A loop that sets a charged arginine beside a hydrophobic isoleucine, with a polar asparagine close by, poses a mixed chemical problem: a binder has to accommodate charge, nonpolar surface and hydrogen-bonding groups within a small area. Such a loop forms much of the site considered here, on a TonB C-terminal domain-containing protein from Verrucomicrobiae.

Target sequence: MSFPRNKATRKNYKDTQYLWYMAHKDGKTELQIEMTASVNGQTLIADLPRIVNQTMIEAAIDYGRKAGWTPDQAGPPFRCKYLRGQFTRLED

Starting design, a helical minibinder of 93 residues: SYKALLIHLVLAIGMASVALEQAEESGDEKLAKKLKGFLSRKESYAGKTLDDEIVDKINNIHFEAQERIEEEGLSMEQAREVYKEIAEAALSQ

Backbone model:
Amino acid sequence: MSFPRNKATRKNYKDTQYLWYMAHKDGKTELQIEMTASVNGQTLIADLPRIVNQTMIEAAIDYGRKAGWTPDQAGPPFRCKYLRGQFTRLED
Amino acid sequence: SYKALLIHLVLAIGMASVALEQAEESGDEKLAKKLKGFLSRKESYAGKTLDDEIVDKINNIHFEAQERIEEEGLSMEQAREVYKEIAEAALSQ
Repeated sequence: MSFPRNKATRKNYKDTQYLWYMAHKDGKTELQIEMTASVNGQTLIADLPRIVNQTMIEAAIDYGRKAGWTPDQAGPPFRCKYLRGQFTRLED
Repeated sequence: SYKALLIHLVLAIGMASVALEQAEESGDEKLAKKLKGFLSRKESYAGKTLDDEIVDKINNIHFEAQERIEEEGLSMEQAREVYKEIAEAALSQ
């Protein structure tokens, strides 16, 4: 599965530009994030609640960076979910 | 009042979500597309305009209501009453 960069939204956060895209599947919201400058870099994929705001997108970036997301290197997606104010990492 | 407006928003999103599930189960593609558009617009508006605390409350209302609706196999009218009950309890504080 490839990240749809042509449909993604640009966001500048903490001196780095990211691309984010939100998909709605079966009543669920899936946030996908890549770093703009790193084509084929690791995608962050977050399961989010129904209503999403910019604070949640920023929190996903912060969590990913802290929890081992490496957007400047290739790799399988970094998966996590947001529940009751907290992100947790999902293992494959 | 502001509380009443929030309850109406929760109900609009909640009932549209239940209707979408039913439309998808019945194969009504036109209704499903219309409901997806409605939900996308309402959810985007809510995320852009509401405080973080209110967004968290509303998301929790939807989570709790959907769990109860699924566990009990509720009708549309029953689902509406569940949403009202949970929303009024959560937003009265």

All structures and binding effects are computational predictions, with no experimental measurement behind them.

At the start, binder S17 in helix 1 and E43 in helix 2 engage target R50, while binder E43, A46, V55, I58 and N59 surround target I51. Binder D52 in helix 3 hydrogen-bonds to target N53 and T55. Each trial mutates the incumbent, the best design so far, and is compared with it. Residues belong to the binder unless marked as the target's.

## Trial 1: positions 39 and 52

L39→M with D52→E ranks far worse than the starting design, which stays the incumbent. L39 in helix 2 only grazes target R50, whereas D52 hydrogen-bonds to target N53 and T55. The variant cannot be placed reliably on the target. The longer glutamate may overshoot those partners, but its effect is not separable from the methionine's.

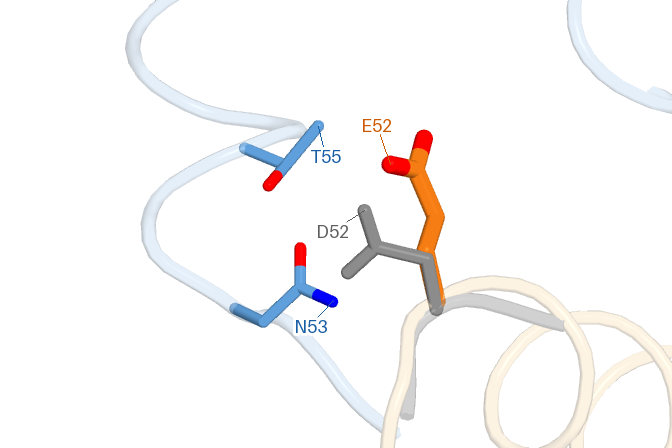
D52→E overlaid on the earlier pose, with the old side chain in gray, the new one in orange and target N53 and T55 in blue. Dashes in these pictures mark polar contacts in a single prediction; the text counts only contacts that most of the models share.

## Trial 2: positions 17 and 59

S17→E and N59→D bring a large predicted loss and are discarded. S17 hydrogen-bonds to target R50, and N59 to the backbone of target I51; the variant has no dependable binding geometry. Aspartate keeps asparagine's size but lacks its side-chain donor, and may bury an unpaired charge.

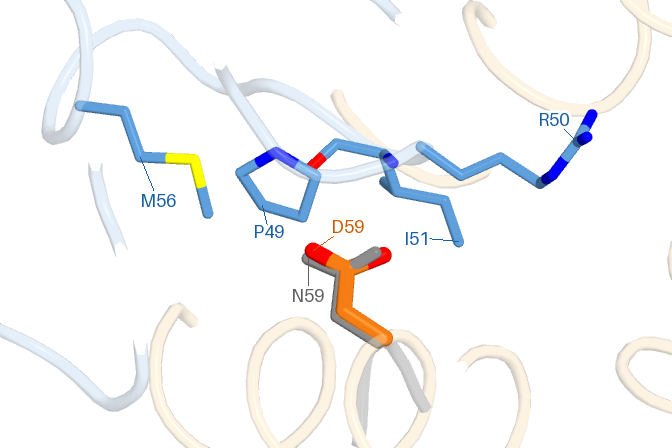
N59→D overlaid on the earlier pose, with target P49, R50, I51 and M56.

## Trial 3: positions 43 and 92

E43→K with S92→N scores far below the incumbent. E43 forms a salt bridge with target R50, while S92 lies in a loop without lasting target contact. The variant's placement is uncertain, but a positive charge facing the arginine is the likelier cause.

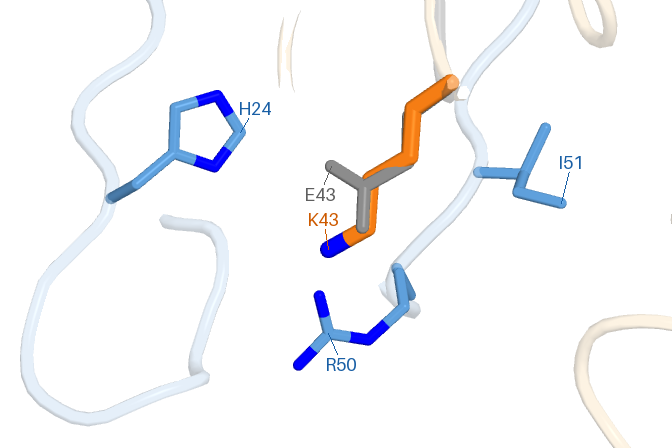
E43→K overlaid on the earlier pose, with target H24, R50 and I51.

## Trial 4: positions 17 and 52

S17→I with D52→S ranks better and becomes the incumbent. I17 replaces a hydrogen bond to target R50 with packing, plausibly using the arginine's nonpolar stem. S52 keeps the hydrogen bonds to target N53 and T55 with a smaller, neutral side chain, and N60 now rests against target R84. Either mutation could account for the gain.

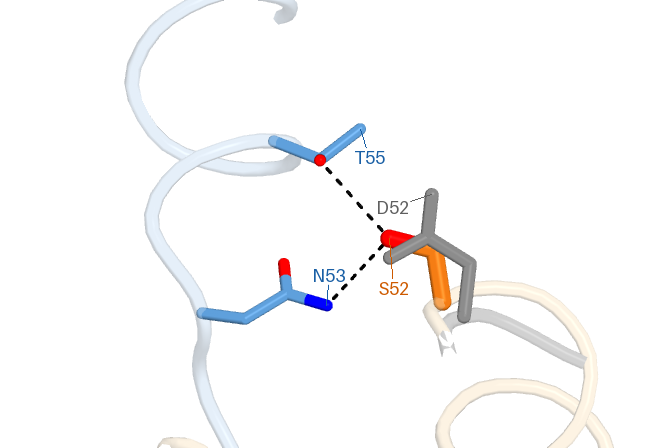
D52→S beside target N53 and T55.

## Trial 5: positions 17 and 55

The pair I17→Q and V55→Q is far inferior by the score and is dropped. In the incumbent, I17 lies against target R50 and V55, in helix 3, against target I51. No trustworthy complex emerges with the glutamines, whose polar amides probably substitute poorly for hydrophobic packing.

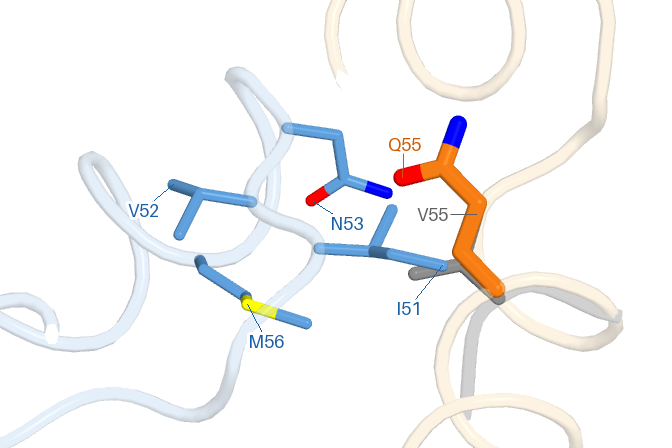
V55→Q overlaid on the earlier pose, with target I51, V52, N53 and M56.

## Trial 6: positions 17 and 52

I17→D with S52→T ranks worse, so the incumbent stands. D17 adds a salt bridge to target R50, and new contacts arise at I13, L50 and N59. However, T52 keeps only the hydrogen bond to target N53, E43 and I58 lose their packing against target I51, and N60 leaves target R84. The added contacts apparently do not repay these losses.

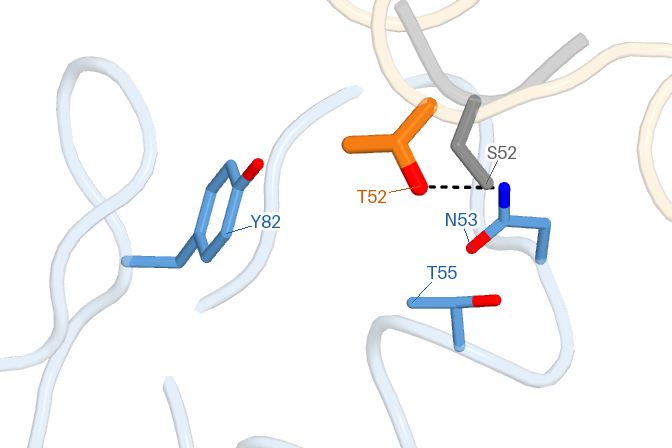
S52→T with target N53, T55 and Y82.

## Trial 7: positions 39 and 56

L39→P and D56→T produce a large predicted loss, and neither is kept. L39 has only marginal contact with target R50, and D56 in helix 3 hydrogen-bonds to target Y82. The variant's interface is unresolved. Proline may disrupt helix 2, and threonine may fail to reach the tyrosine.

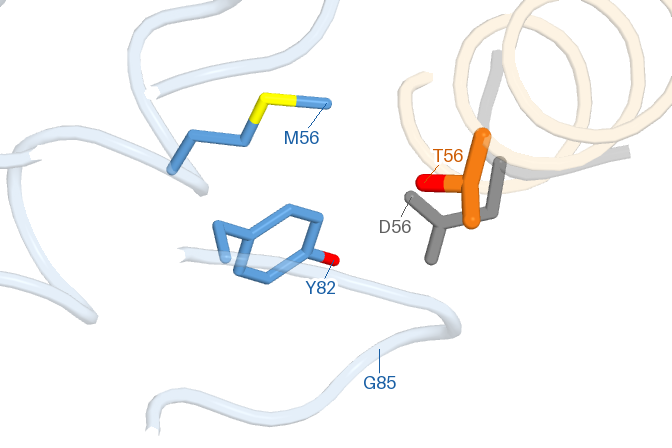
D56→T overlaid on the earlier pose, with target M56, Y82 and G85.

## Trial 8: positions 17 and 55

With I17→Y and V55→W, the design scores far below the incumbent. Aromatic rings replace the compact side chains that meet target R50 and I51, and no reliable binding mode is found. Crowding at one or both positions is a reasonable inference.

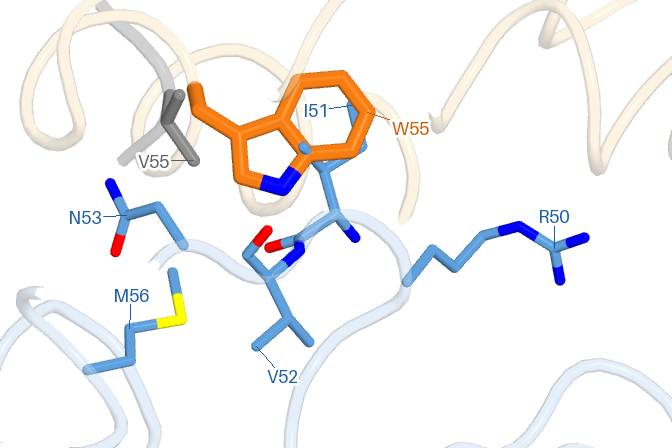
V55→W overlaid on the earlier pose, with target R50, I51, V52, N53 and M56.

## Trial 9: positions 43 and 60

E43→R with N60→Y ranks far worse and is set aside. The mutations remove the acid paired with target R50 and enlarge the helix 3 residue next to target R84, leaving the docking uncertain. As in trial 3, repulsion between position 43 and target R50 is plausible, though neither trial isolates it.

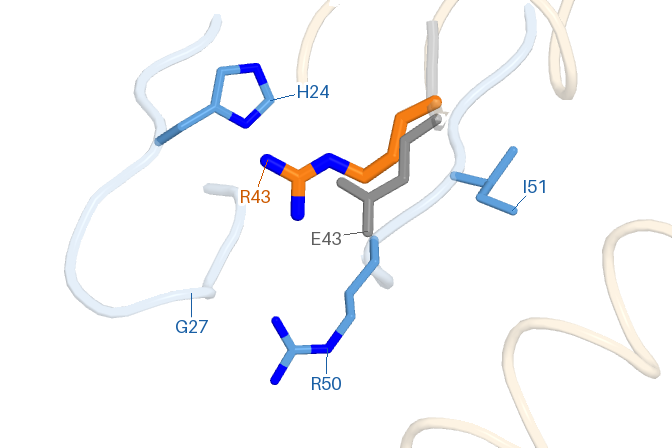
E43→R with target H24, G27, R50 and I51.

## Trial 10: positions 2 and 67

Y2→L with E67→D is inferior by the score, leaving the incumbent unchanged. Neither position 2 in helix 1 nor position 67 in helix 3 consistently touches the target, before or after mutation. The contacts do not explain this result.

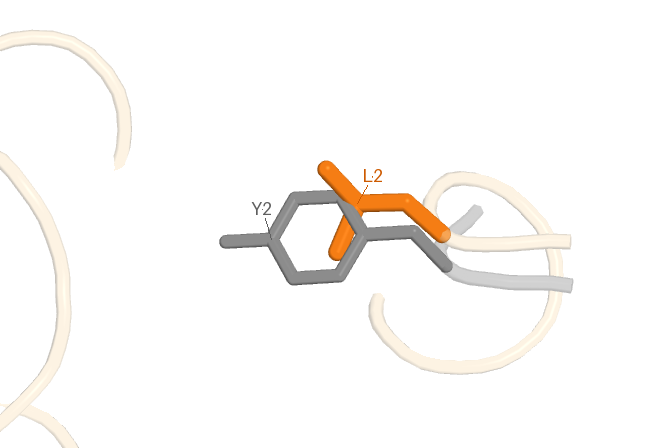
Y2→L, with no target residue near enough to be drawn.

## Trial 11: positions 62 and 66

H62→L and Q66→E yield a predicted gain, and both are carried forward. Neither of these helix 3 positions previously holds a stable target contact. E66 now forms a salt bridge with target R50, and L62 brushes target R50 and I51, although N60 loses its packing against target R84. Another acid beside the arginine is an attractive explanation, but the leucine may also contribute.

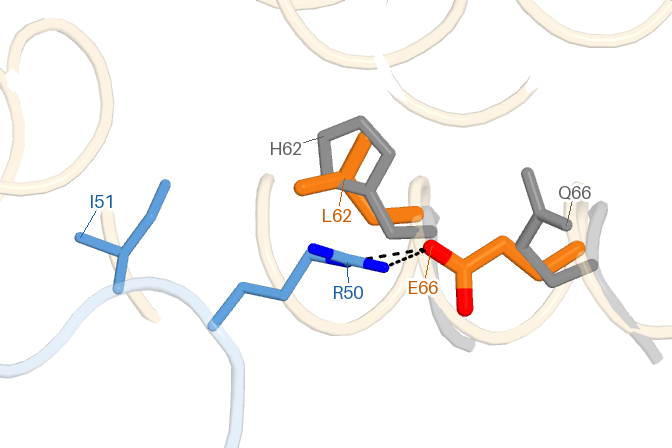
H62→L and Q66→E with target R50 and I51.

## Trial 12: positions 47 and 55

G47→A with V55→I scores above the incumbent and replaces it. G47 in helix 2 only skims the target loop, whereas A47 sits against target N53. I55 retains valine's contact with target I51 and also reaches target N53. Each mutation adds a single carbon, which probably fills spare room; alanine may also steady the helix.

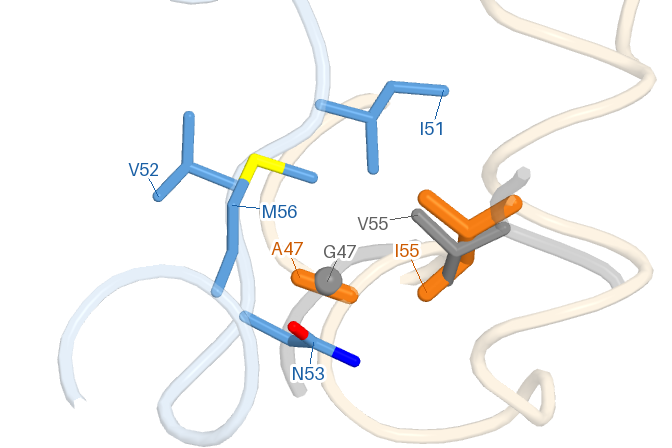
V55→I and G47→A with target I51, V52, N53 and M56.

## Trial 13: positions 39 and 59

L39→M with N59→Q is far inferior by the score and is not retained. M39, like leucine, hardly meets target R50. Q59 keeps asparagine's contacts and adds a hydrogen bond to the backbone of target R50, but E43 loses its salt bridge and I58 its packing against target I51. The longer amide may preserve local bonding by displacing the surrounding interface.

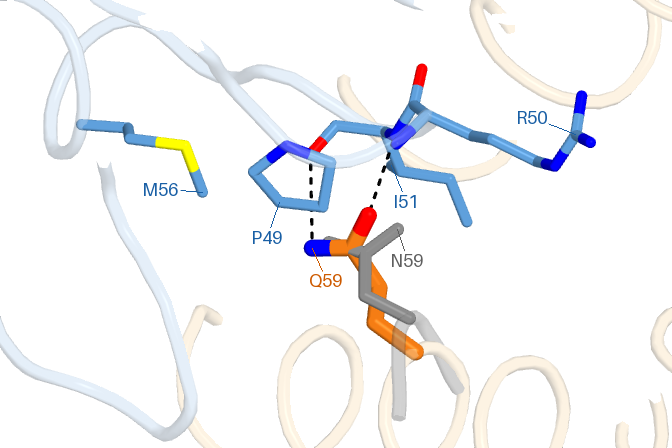
N59→Q with target P49, R50, I51 and M56.

## Trial 14: positions 60 and 62

N60→K and L62→F together rank worse than the incumbent. F62 packs more fully against target R50 and I51 than leucine does, but I58 loses contact with that isoleucine. K60 puts a positive charge near target R84, which asparagine only grazes. Repulsion, displacement by the ring, or both could be responsible.

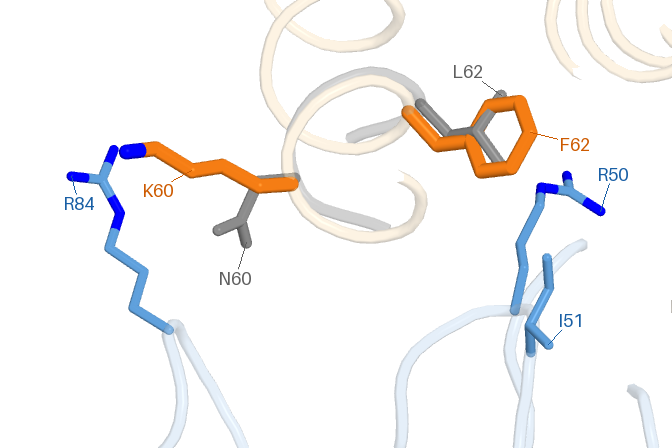
L62→F and N60→K with target R50, I51 and R84.

## Trial 15: positions 13 and 59

I13→W with N59→I gives a large predicted loss and is discarded. I13 in helix 1 lightly touches target I51, whose backbone hydrogen-bonds to N59. The variant has no credible placement. An isoleucine side chain cannot supply that bond, and tryptophan may be too bulky.

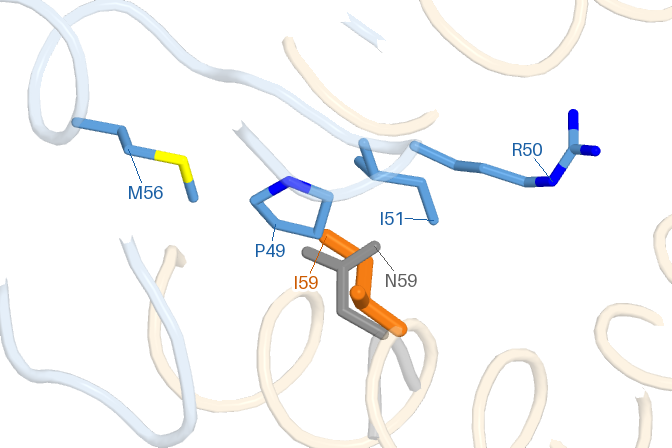
N59→I overlaid on the earlier pose, with target P49, R50, I51 and M56.

## Trial 16: positions 43 and 66

The variant carrying E43→N and E66→K scores below the incumbent. N43 still lies against target R50 but no longer against target I51, and K66 makes no persistent contact. Both salt bridges to target R50 disappear, which probably outweighs the closer packing of L62 against it.

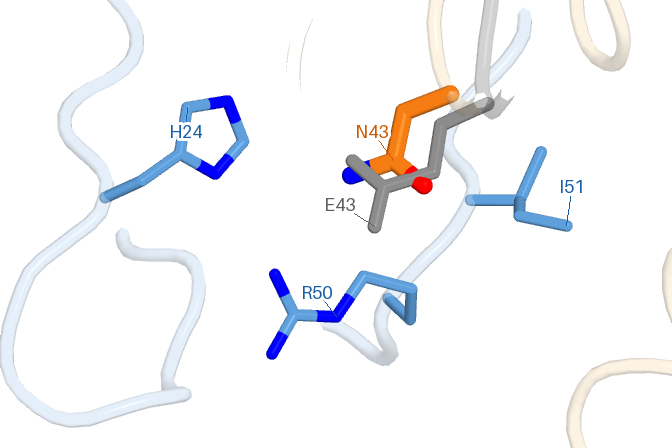
E43→N with target H24, R50 and I51.

## Trial 17: positions 56 and 59

D56→Y with N59→M ranks far worse, and the incumbent holds. D56 packs against and hydrogen-bonds to target Y82, while N59 fits against target P49 and I51. The variant's contacts cannot be assigned with confidence, but larger, less polar side chains may spoil both short-range arrangements.

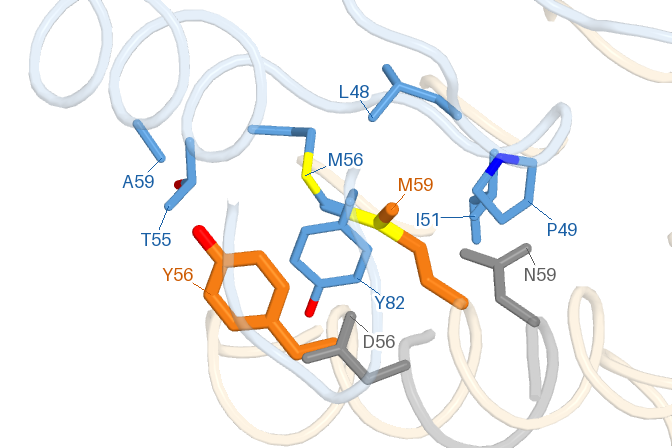
N59→M and D56→Y with target L48, P49, I51, T55, M56, A59 and Y82.

## Trial 18: positions 47 and 59

A47→Q and N59→F result in a large predicted loss, so neither is adopted. Both enlarge residues already touching the target loop, A47 at target N53 and N59 at target P49 and I51, and no convincing complex is predicted. Overfilling and loss of the hydrogen bond to the target backbone are plausible causes.

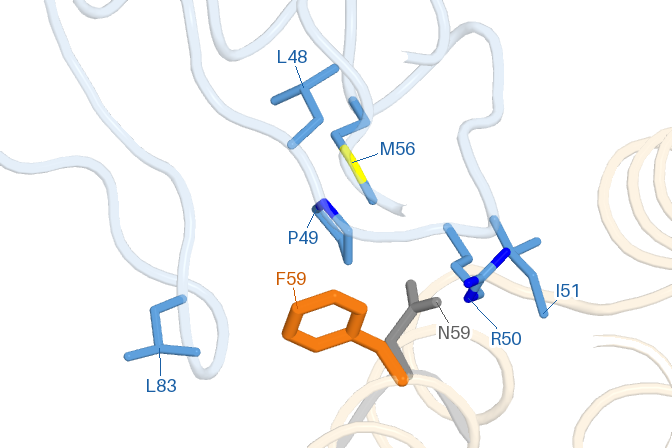
N59→F overlaid on the earlier pose, with target L48, P49, R50, I51, M56 and L83.

## The final design

The best design is the incumbent from trial 12, which ranks far better than the start and has a confidently predicted interface. It carries S17→I, G47→A, D52→S, V55→I, H62→L and Q66→E.

Final sequence: SYKALLIHLVLAIGMAIVALEQAEESGDEKLAKKLKGFLSRKESYAAKTLDSEIIDKINNILFEAEERIEEEGLSMEQAREVYKEIAEAALSQ

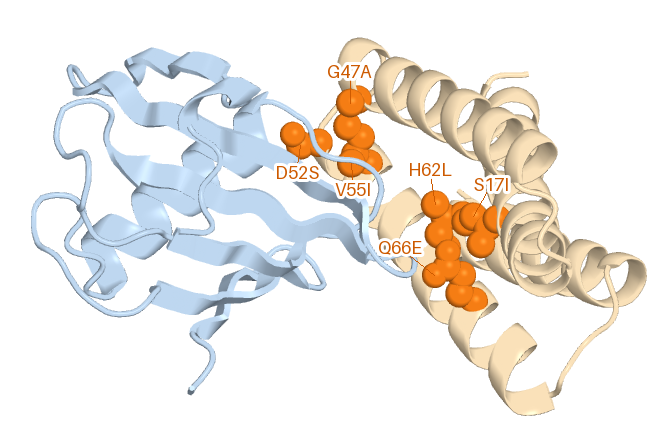
The final complex, with the target in pale blue, the binder in pale orange and side chains that differ from the start as orange spheres.

## What this target wants from a binder

The predictions favor a close fit around the target loop from P49 to N53. Target R50 is best served by acids at binder positions 43 and 66, with aliphatic packing from I17. Target I51 is enclosed by A46, I55 and I58, along with E43 and N59. Asparagine is preferred at 59, where a short amide hydrogen-bonds to the target backbone; every variant replacing it ranks far worse.

Around target N53, the favored residues are a small nonpolar A47, a small hydrogen-bonding S52 and the branched I55. Leucine at 62 borders the interface, D56 engages target Y82, and the unmutated E64 forms a salt bridge with target R84 in the final model.

The predictions disfavor positive charge at 43, 60 or 66, proline in helix 2, glutamine or bulky aromatics at 17 and 55, and new contacts that come at the cost of packing around target I51. Because all mutations are tested in pairs, these single-position preferences remain inferences.